The binder covers a surface of strands and neighbouring loops on the cyanophage baseplate Pam3 plug gp18 domain-containing protein, along with both ends of the target chain. It is a nanobody, numbered sequentially along its chain. All structures and changes in binding described here come from a computer model rather than from experiment.

Target sequence: MQTIPLQAIPNQRFSVEIAGVDWIFTLKVANQTMFCDIERDGEVLITGIRLVANTPIIPYCYLKQGINLVFLTENDALPWYEEFTKTQSLVYWSNEDGSSANKGGD

Starting nanobody: QVQLQESGGGLVQAGGSLRLSCKASGILLSRMLTTWYRQAPGKERELVALIFSAGEKDTVDSVKGRFTISRDNVQNTVYLEMNNLKPEDTAVYYCNARREGTGRDYWGQGTQVTVSS

Predicted starting complex, target first:
């Protein structure tokens, strides 16, 4: 399970290479709520999914690569950009073989 | 004084079953993301299964249908039930607990599982 670093800004777009595949995340704010778009290997998987606390983001029907992600928050607080460098984090894991534990064992 | 203690490992024949336990003190696993990892000799530590504080679970494909993660909040213990064990499941199994949010990880010392063919 590995952490994706986030900035404490309302809108951001960034890429992460996971298991040799490029993933692009777009986080955005609309009407005091955060949403996410997800692209994998140049293909749009999800557009405009509302972010929720402590729940895997990707529905099982899109889990073709065996990667899922979660916003980890205290007390089930909704994901909010001001907390991304403080109390909230985005993590991912693979349910395919060979996913390594990150070095964050300390 | 947070401690995670794994137990239940041992030597078992292929096709056998084991139940691993991760008992916590100093933290409540009902408030944590708890993960089982394993490390075979000469390999990197790999994820096996996880359970969120709310009870949602996932397992890696190679053990899906054979391994089950669960939590007992009264005993403050997370279990890994391992059925139909194969020689490739031979590893040291580690429990990890992470506070949901940006909390620190806690690791157990590991328990050896050896599956003979």
């Amino acid at each position: 399970m590995q952490t994706i670093p986030l900035q404490a800004i309302p809108n951001q777009r960034f890429s992460v290479e996971i298991a040799g595949v490029d993933w692009i995340f777009t986080l955005k704010v609309a009407n005091q709520t955060m949403f996410c778009d997800i692209e994998r290997d140049g293909e749009v998987l999800i557009t405009g999914i509302r972010l929720v606390a402590n729940t895997p983001i990707i529905p099982y029907c899109y889990l073709k690569q065996g990667i899922n992600l979660v916003f980890l928050t205290e007390n089930d607080a909704l994901p909010w950009y001001e907390e991304f460098t403080k109390t909230q984090s985005l993590v991912y894991w693979s349910n395919e073989d060979g996913s390594s534990a990150n070095k964050g064992g300390d | 004084q947070v401690q995670l203690q794994e137990s239940g490992g041992g030597l078992v024949q292929a096709g056998g079953s084991l139940r691993l336990s991760c008992k916590a003190s100093g933290i409540l696993l009902s408030r944590m993301l708890t993960t089982w990892y394993r490390q075979a000799p000469g390999k990197e530590r790999e994820l096996v299964a996880l359970i969120f504080s709310a009870g949602e679970k996932d397992t890696v494909d190679s053990v899906k249908g054979r391994f089950t993660i669960s939590r007992d909040n009264v005993q403050n213990t997370v279990y890994l039930e391992m059925n139909n064990l194969k020689p490739e499941d031979t590893a040291v199994y580690y429990c990890n607990a992470r506070r949901e949010g940006t909390g620190r990880d806690y690791w157990g010392q590991g328990t050896q599982v050896t599956v003979s063919s």

## Variant 1

In the binder, Leu50 and Thr59 of CDR2 respectively rest on target Trp93 and graze Asn95. Thr102 of CDR3 hydrogen-bonds to the target's Lys86 backbone and lies against Thr87 and Gln88. What does L50S+T59G+T102V do?

Result: Predicted binding is much weaker, and the model cannot place the binder reliably. Less cover for Trp93 or the missing threonine hydroxyl at 102 could be responsible, but the changes cannot be separated.

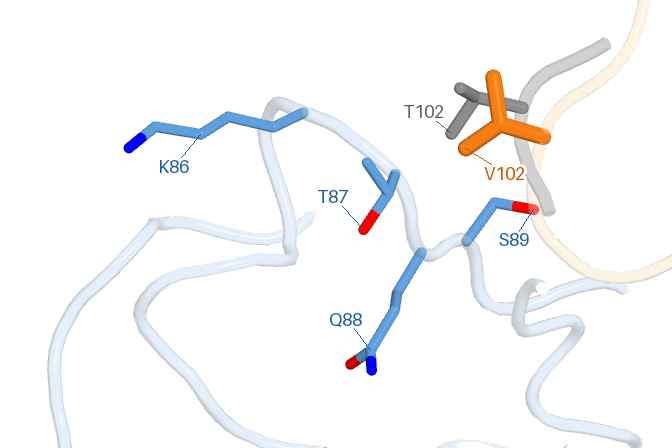
T102V laid onto the earlier pose near target Lys86, Thr87 and Gln88, with the old side chain gray, the new one orange and target residues blue. Here and below, any dashes link polar atoms that lie close in one sampled model; the text goes by what most predictions agree on, which may be fewer bonds.

## Variant 2

Binder Glu100, in CDR3, hydrogen-bonds to target Asn54, touches Leu72 and sits near the negative Asp76. How does E100S fare?

Result: It is superior by the score and becomes the best design so far. Ser100 contacts target Leu72 and Thr73 and hydrogen-bonds to the backbones of Glu74 and Thr87, while binder Gly101 gains a backbone bond to Thr87. Removing a negative charge beside Asp76 probably helps.

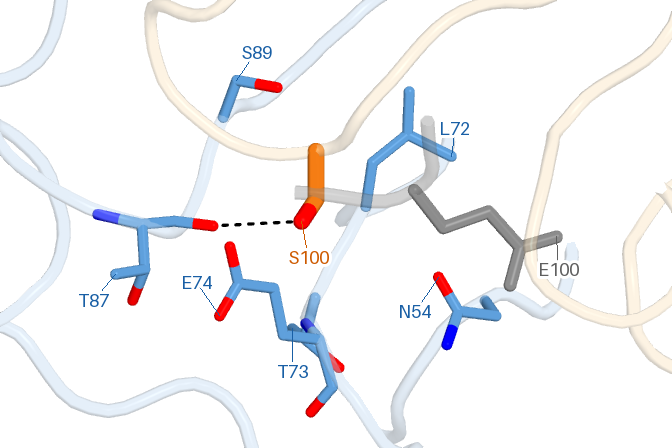
E100S among target Asn54, Leu72, Thr73, Glu74 and Thr87.

## Variant 3

Binder Leu33, in CDR1, nestles against target Met1 and Leu72. What follows from L33K?

Result: This is expected to be a much weaker binder, with no dependable placement. Lysine likely brings a charge into a greasy spot that suits leucine.

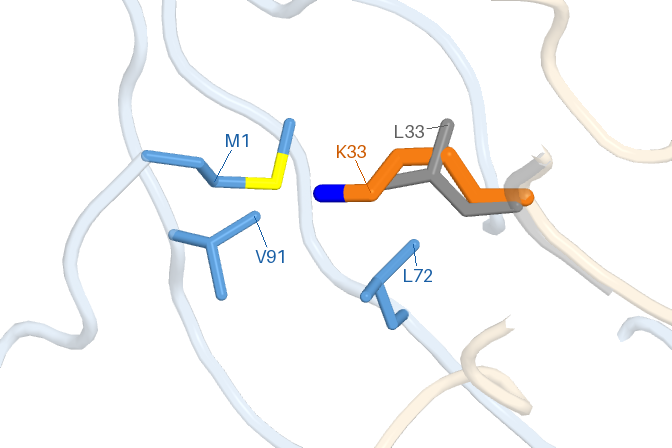
L33K laid onto the earlier pose beside target Met1, Leu72 and Val91.

## Variant 4

Binder Leu33 touches target Met1 and Leu72. In CDR2, Phe52 covers target Pro56, Val70 and Trp93, and Ser53 brushes Asn54 and Asp76. What about L33R+F52M+S53E?

Result: The variant is far inferior by the score, and its position is uncertain. A charge at 33 echoes variant 3, though losing the ring at 52 or adding an acid near Asp76 may also contribute.

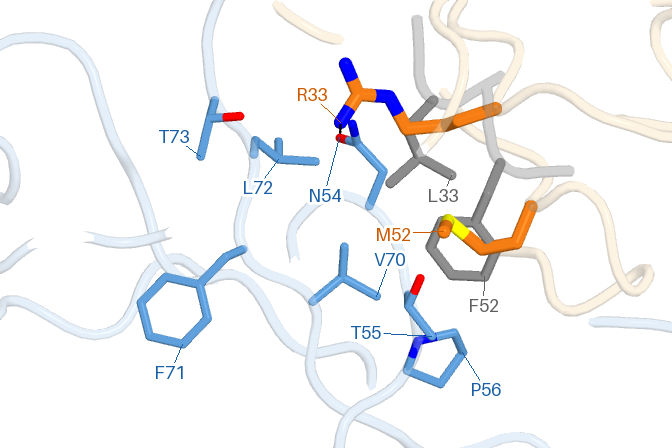
F52M and L33R with target Asn54, Pro56, Val70 and Leu72.

## Variant 5

Binder Phe52 lies over target Pro56, Val70 and Trp93, while Arg98 of CDR3 hydrogen-bonds to Thr3 and leans on Leu72. How does F52V+R98S compare?

Result: Predicted binding is weaker. Val52 reaches only target Asn54 and Val70. Ser98 bonds to target Lys103 instead of Thr3, and binder Asp105 forms a salt bridge with that lysine. These gains apparently fail to repay what the larger side chains supplied.

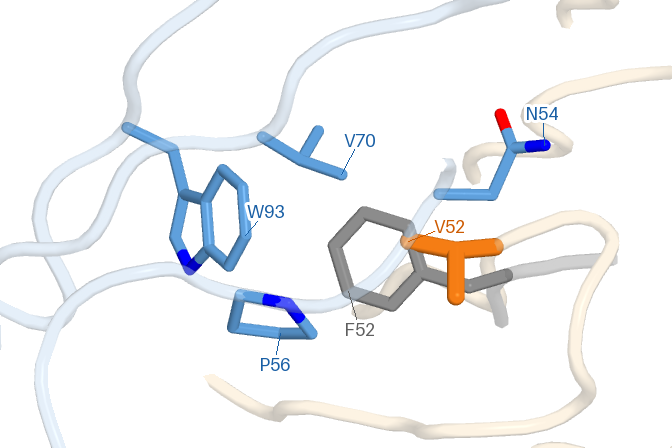
F52V near target Asn54, Pro56, Val70 and Trp93.

## Variant 6

Binder Glu56, in CDR2, rests against target Pro56. Does E56S make a difference?

Result: The score is essentially level, and the change is not kept. Serine still touches the proline, suggesting that glutamate's charge contributes little here.

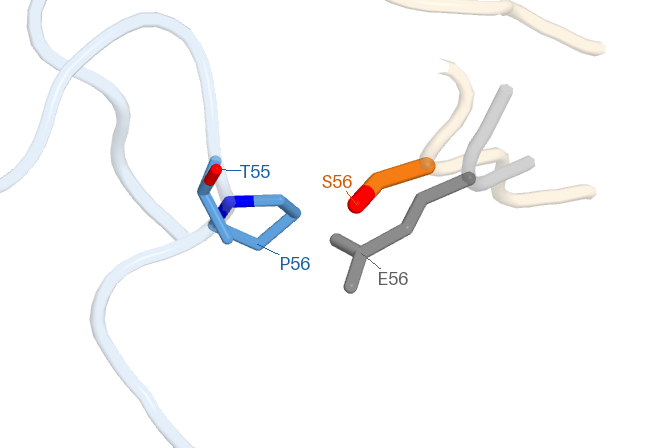
E56S beside target Thr55 and Pro56.

## Variant 7

Binder Lys57, in CDR2, has no lasting target contact. Binder Ser100 touches target Leu72 and Thr73 and bonds to the Glu74 and Thr87 backbones. What does K57R+S100E bring?

Result: A much weaker binder is expected. Arg57 also makes no stable contact. Glu100 loses the serine's hydrogen bonds, and binder Leu47 parts from target Ser99. In light of variant 2, the restored acid is the likelier cause.

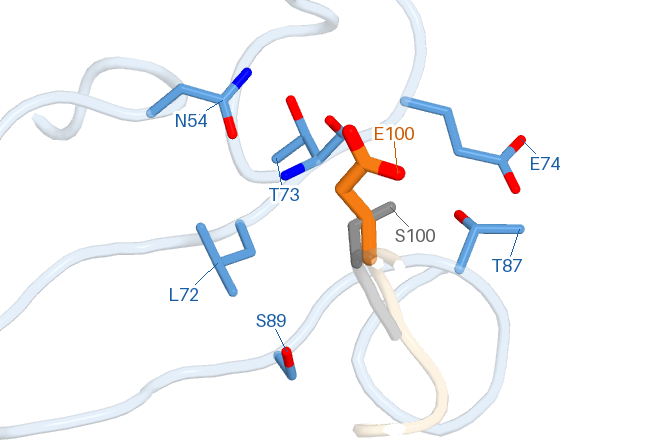
S100E with target Leu72, Thr73, Glu74 and Thr87.

## Variant 8

Binder Phe52 contacts target Pro56, Val70 and Trp93, and binder Glu56 contacts only the proline. What happens with F52I+E56F?

Result: Predicted binding is much stronger, making this the best design so far. Ile52 meets target Asn54 and Val70, while Phe56 spans Pro56 and Trp93. Binder Asp58 and the Thr59 backbone gain hydrogen bonds to target Asn95. The ring may cover this nonpolar patch better from position 56, though the pair alone cannot assign credit.

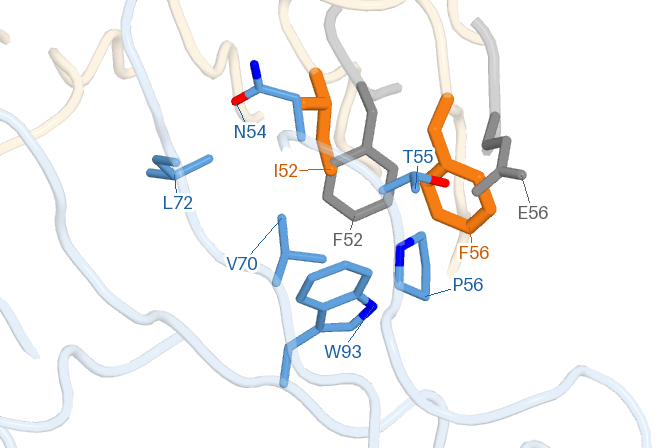
F52I and E56F with target Asn54, Pro56, Val70 and Trp93.

## Variant 9

Binder Leu50 sits against target Met1 and Trp93, and Ser53 skims Asn54. How does L50W+S53H perform?

Result: It is inferior by the score. Trp50 keeps the leucine's partners and His53 hydrogen-bonds to target Asn54, but binder Phe56 and Asp58 both lose Trp93. The bulky new tryptophan may crowd its neighbours away.

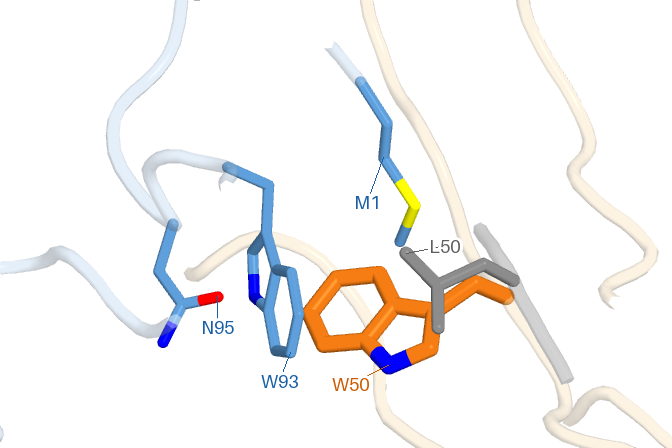
L50W near target Met1, Trp93 and Asn95.

## Variant 10

Binder Leu33 contacts target Met1 and Leu72, and Ser53 grazes Asn54. Asp58, in CDR2, lies against target Trp93 and hydrogen-bonds to it and Asn95. What comes of L33S+S53D+D58E?

Result: Predicted binding is far weaker, and no trustworthy complex emerges. Serine would strip away nonpolar contact at 33 and the longer glutamate could misalign the bonds at 58, but no single change can be blamed.

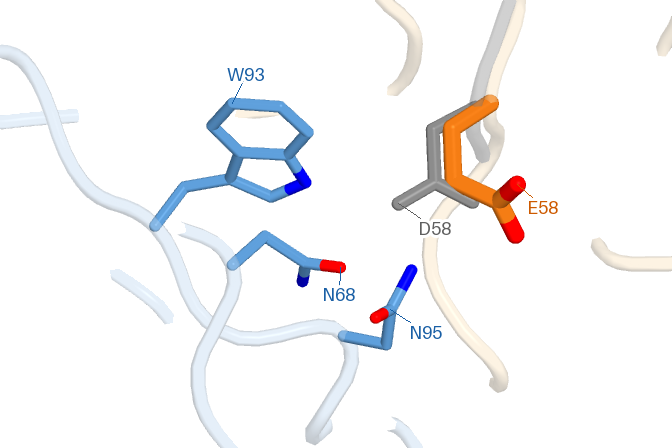
D58E laid onto the earlier pose by target Asn68, Trp93 and Asn95.

## Variant 11

Binder Ser100 touches target Leu72 and Thr73 and bonds to the Thr87 backbone. What is the effect of S100R?

Result: The variant is expected to be a weaker binder. Arg100 retains only Leu72, and backbone bonds from binder Gly101 to target Thr87 and from binder Arg45 to target Ala101 disappear. Despite the nearby target acids, a long charged side chain seems to fit poorly.

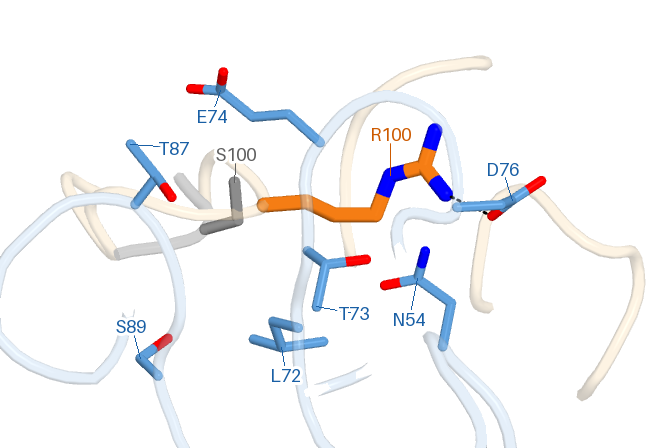
S100R among target Leu72, Thr73, Glu74, Asp76 and Thr87.

## Variant 12

Binder Ser53 just reaches target Asn54, and binder Ser100 contacts Leu72, Thr73 and the Thr87 backbone. Binder Asp105, in CDR3, has no persistent partner. How does S53N+S100F+D105H turn out?

Result: Superior by the score, it becomes the best design so far. Phe100 lies on target Leu72 and Thr73 without the serine's hydrogen bond. Asn53 and His105 only brush target Asp76 and Asp106, respectively, and binder Ile52 loses Val70. Nonpolar cover from the new ring is a plausible explanation, although it is not tested alone.

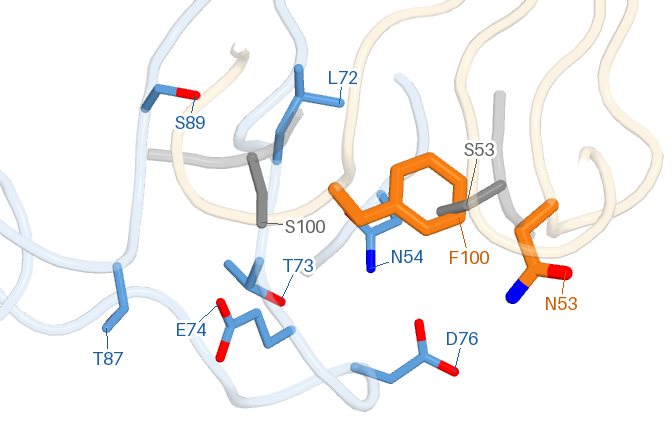
S100F and S53N with target Asn54, Leu72, Thr73 and Asp76.

## Variant 13

Binder Thr35, in CDR1, makes glancing contact with target Met1. What does T35P do?

Result: Predicted binding is about the same, so threonine stays. Proline sits more fully against Met1, with no evident benefit.

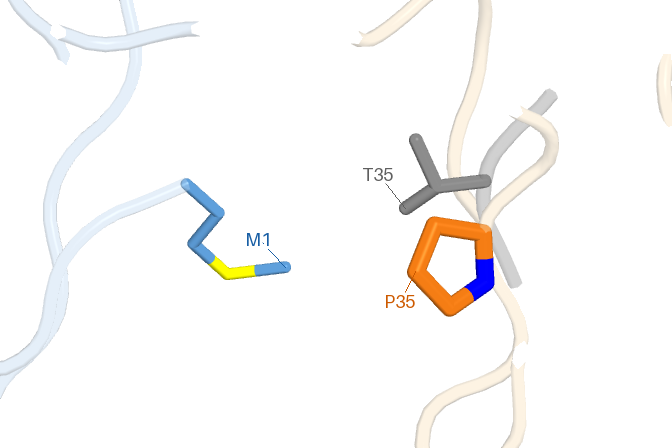
T35P beside target Met1.

## Variant 14

Binder Ile52 leans on target Asn54, and binder Phe100 on Leu72 and Thr73. How does I52S+F100K compare?

Result: It is far inferior by the score, and the model finds no reliable arrangement. Both changes replace nonpolar side chains with polar ones, so lost packing at either site could explain it.

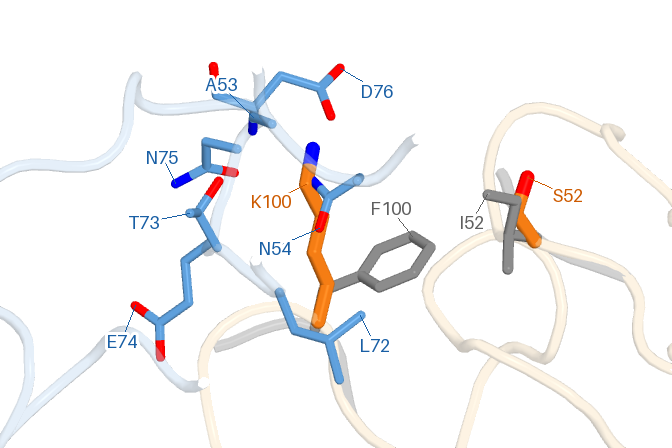
F100K and I52S laid onto the earlier pose near target Asn54, Leu72 and Thr73.

## Variant 15

Binder Arg31, in CDR1, makes no regular target contact, whereas Asp58 hydrogen-bonds to target Trp93 and Asn95. What follows from R31E+D58P?

Result: A far weaker binder is expected, and it adopts a different pose. Glu31 has no steady partner either. Pro58 touches target Met1 and Trp93 but cannot make the aspartate's side-chain bonds, which probably helped set the binder's orientation.

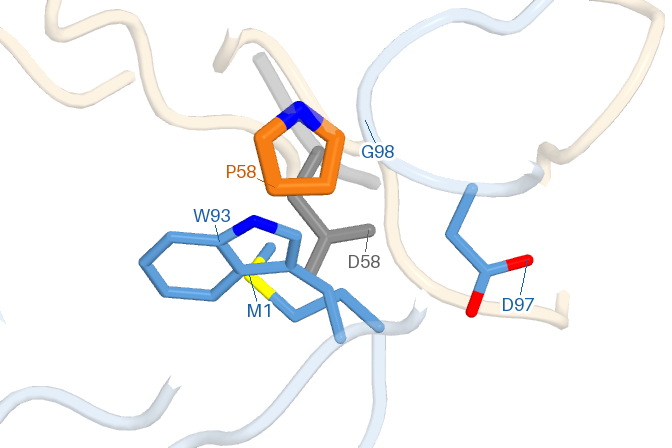
D58P with the old binder laid onto the new pose, near target Met1, Trp93 and Asp97.

## Variant 16

Binder Leu50 touches target Trp93, Arg98 bonds to target Thr3, and Phe100 covers target Leu72 and Thr73. What about L50S+R98K+F100R?

Result: Predicted binding is much weaker, with the binder's placement unresolved. L50S and arginine at 100 both appeared in earlier losses, and lysine may not reproduce the bond to Thr3. Their shares are unknown.

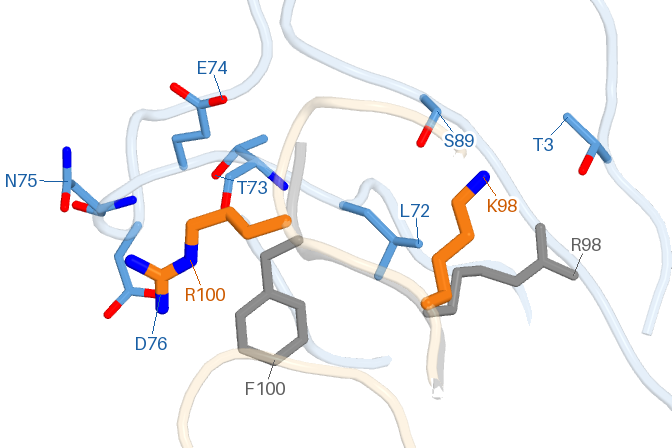
F100R and R98K laid onto the earlier pose by target Thr3, Leu72 and Thr73.

## Variant 17

Binder Phe56 lies across target Pro56 and Trp93. What does F56E do?

Result: The variant is far inferior by the score. Glutamate keeps the proline contact but loses Trp93. This single change shows that the phenylalanine matters in the model, probably by covering the tryptophan, and supports its role in variant 8.

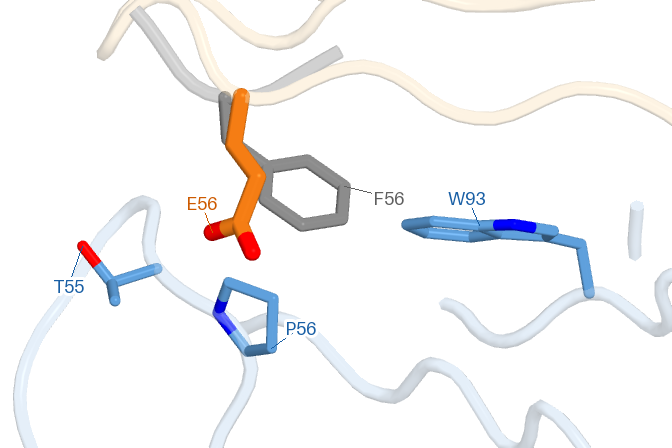
F56E with target Thr55, Pro56 and Trp93.

## The resulting design

The best design overall is variant 12, carrying F52I+S53N+E56F+E100F+D105H relative to the start. Its predicted binding is much stronger than the starting nanobody's, and its interface is modelled with confidence.

Final sequence: QVQLQESGGGLVQAGGSLRLSCKASGILLSRMLTTWYRQAPGKERELVALIINAGFKDTVDSVKGRFTISRDNVQNTVYLEMNNLKPEDTAVYYCNARRFGTGRHYWGQGTQVTVSS

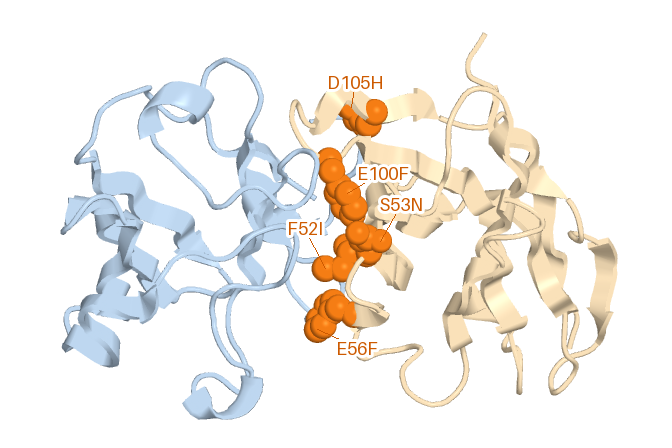
The whole final complex, with the target pale blue, the binder pale orange and side chains that differ from the start as orange spheres.

## What this target wants

The predictions favor nonpolar cover around target Trp93 and Pro56, most clearly from phenylalanine at binder position 56. Leucine at 50 and isoleucine at 52 accompany it, although their evidence comes from combined changes. Binder Asp58 is worth keeping for its hydrogen bonds to Trp93 and Asn95, as are binder residues 59 to 62, which run along the target's Asn95 to Asp97 loop.

Around target Met1, Leu72 and Thr73, the predictions favor leucine at binder position 33 and an uncharged residue at 100, either serine for backbone hydrogen bonds or phenylalanine for packing. Binder Arg98 adds a bond to target Thr3.

They argue against charge at binder positions 33 and 100 and against glutamate or serine as a substitute for the ring at 56. More tentatively, they discourage serine or tryptophan at 50 and replacing Asp58. An added contact is of doubtful value if it costs the binder its hold on target Trp93.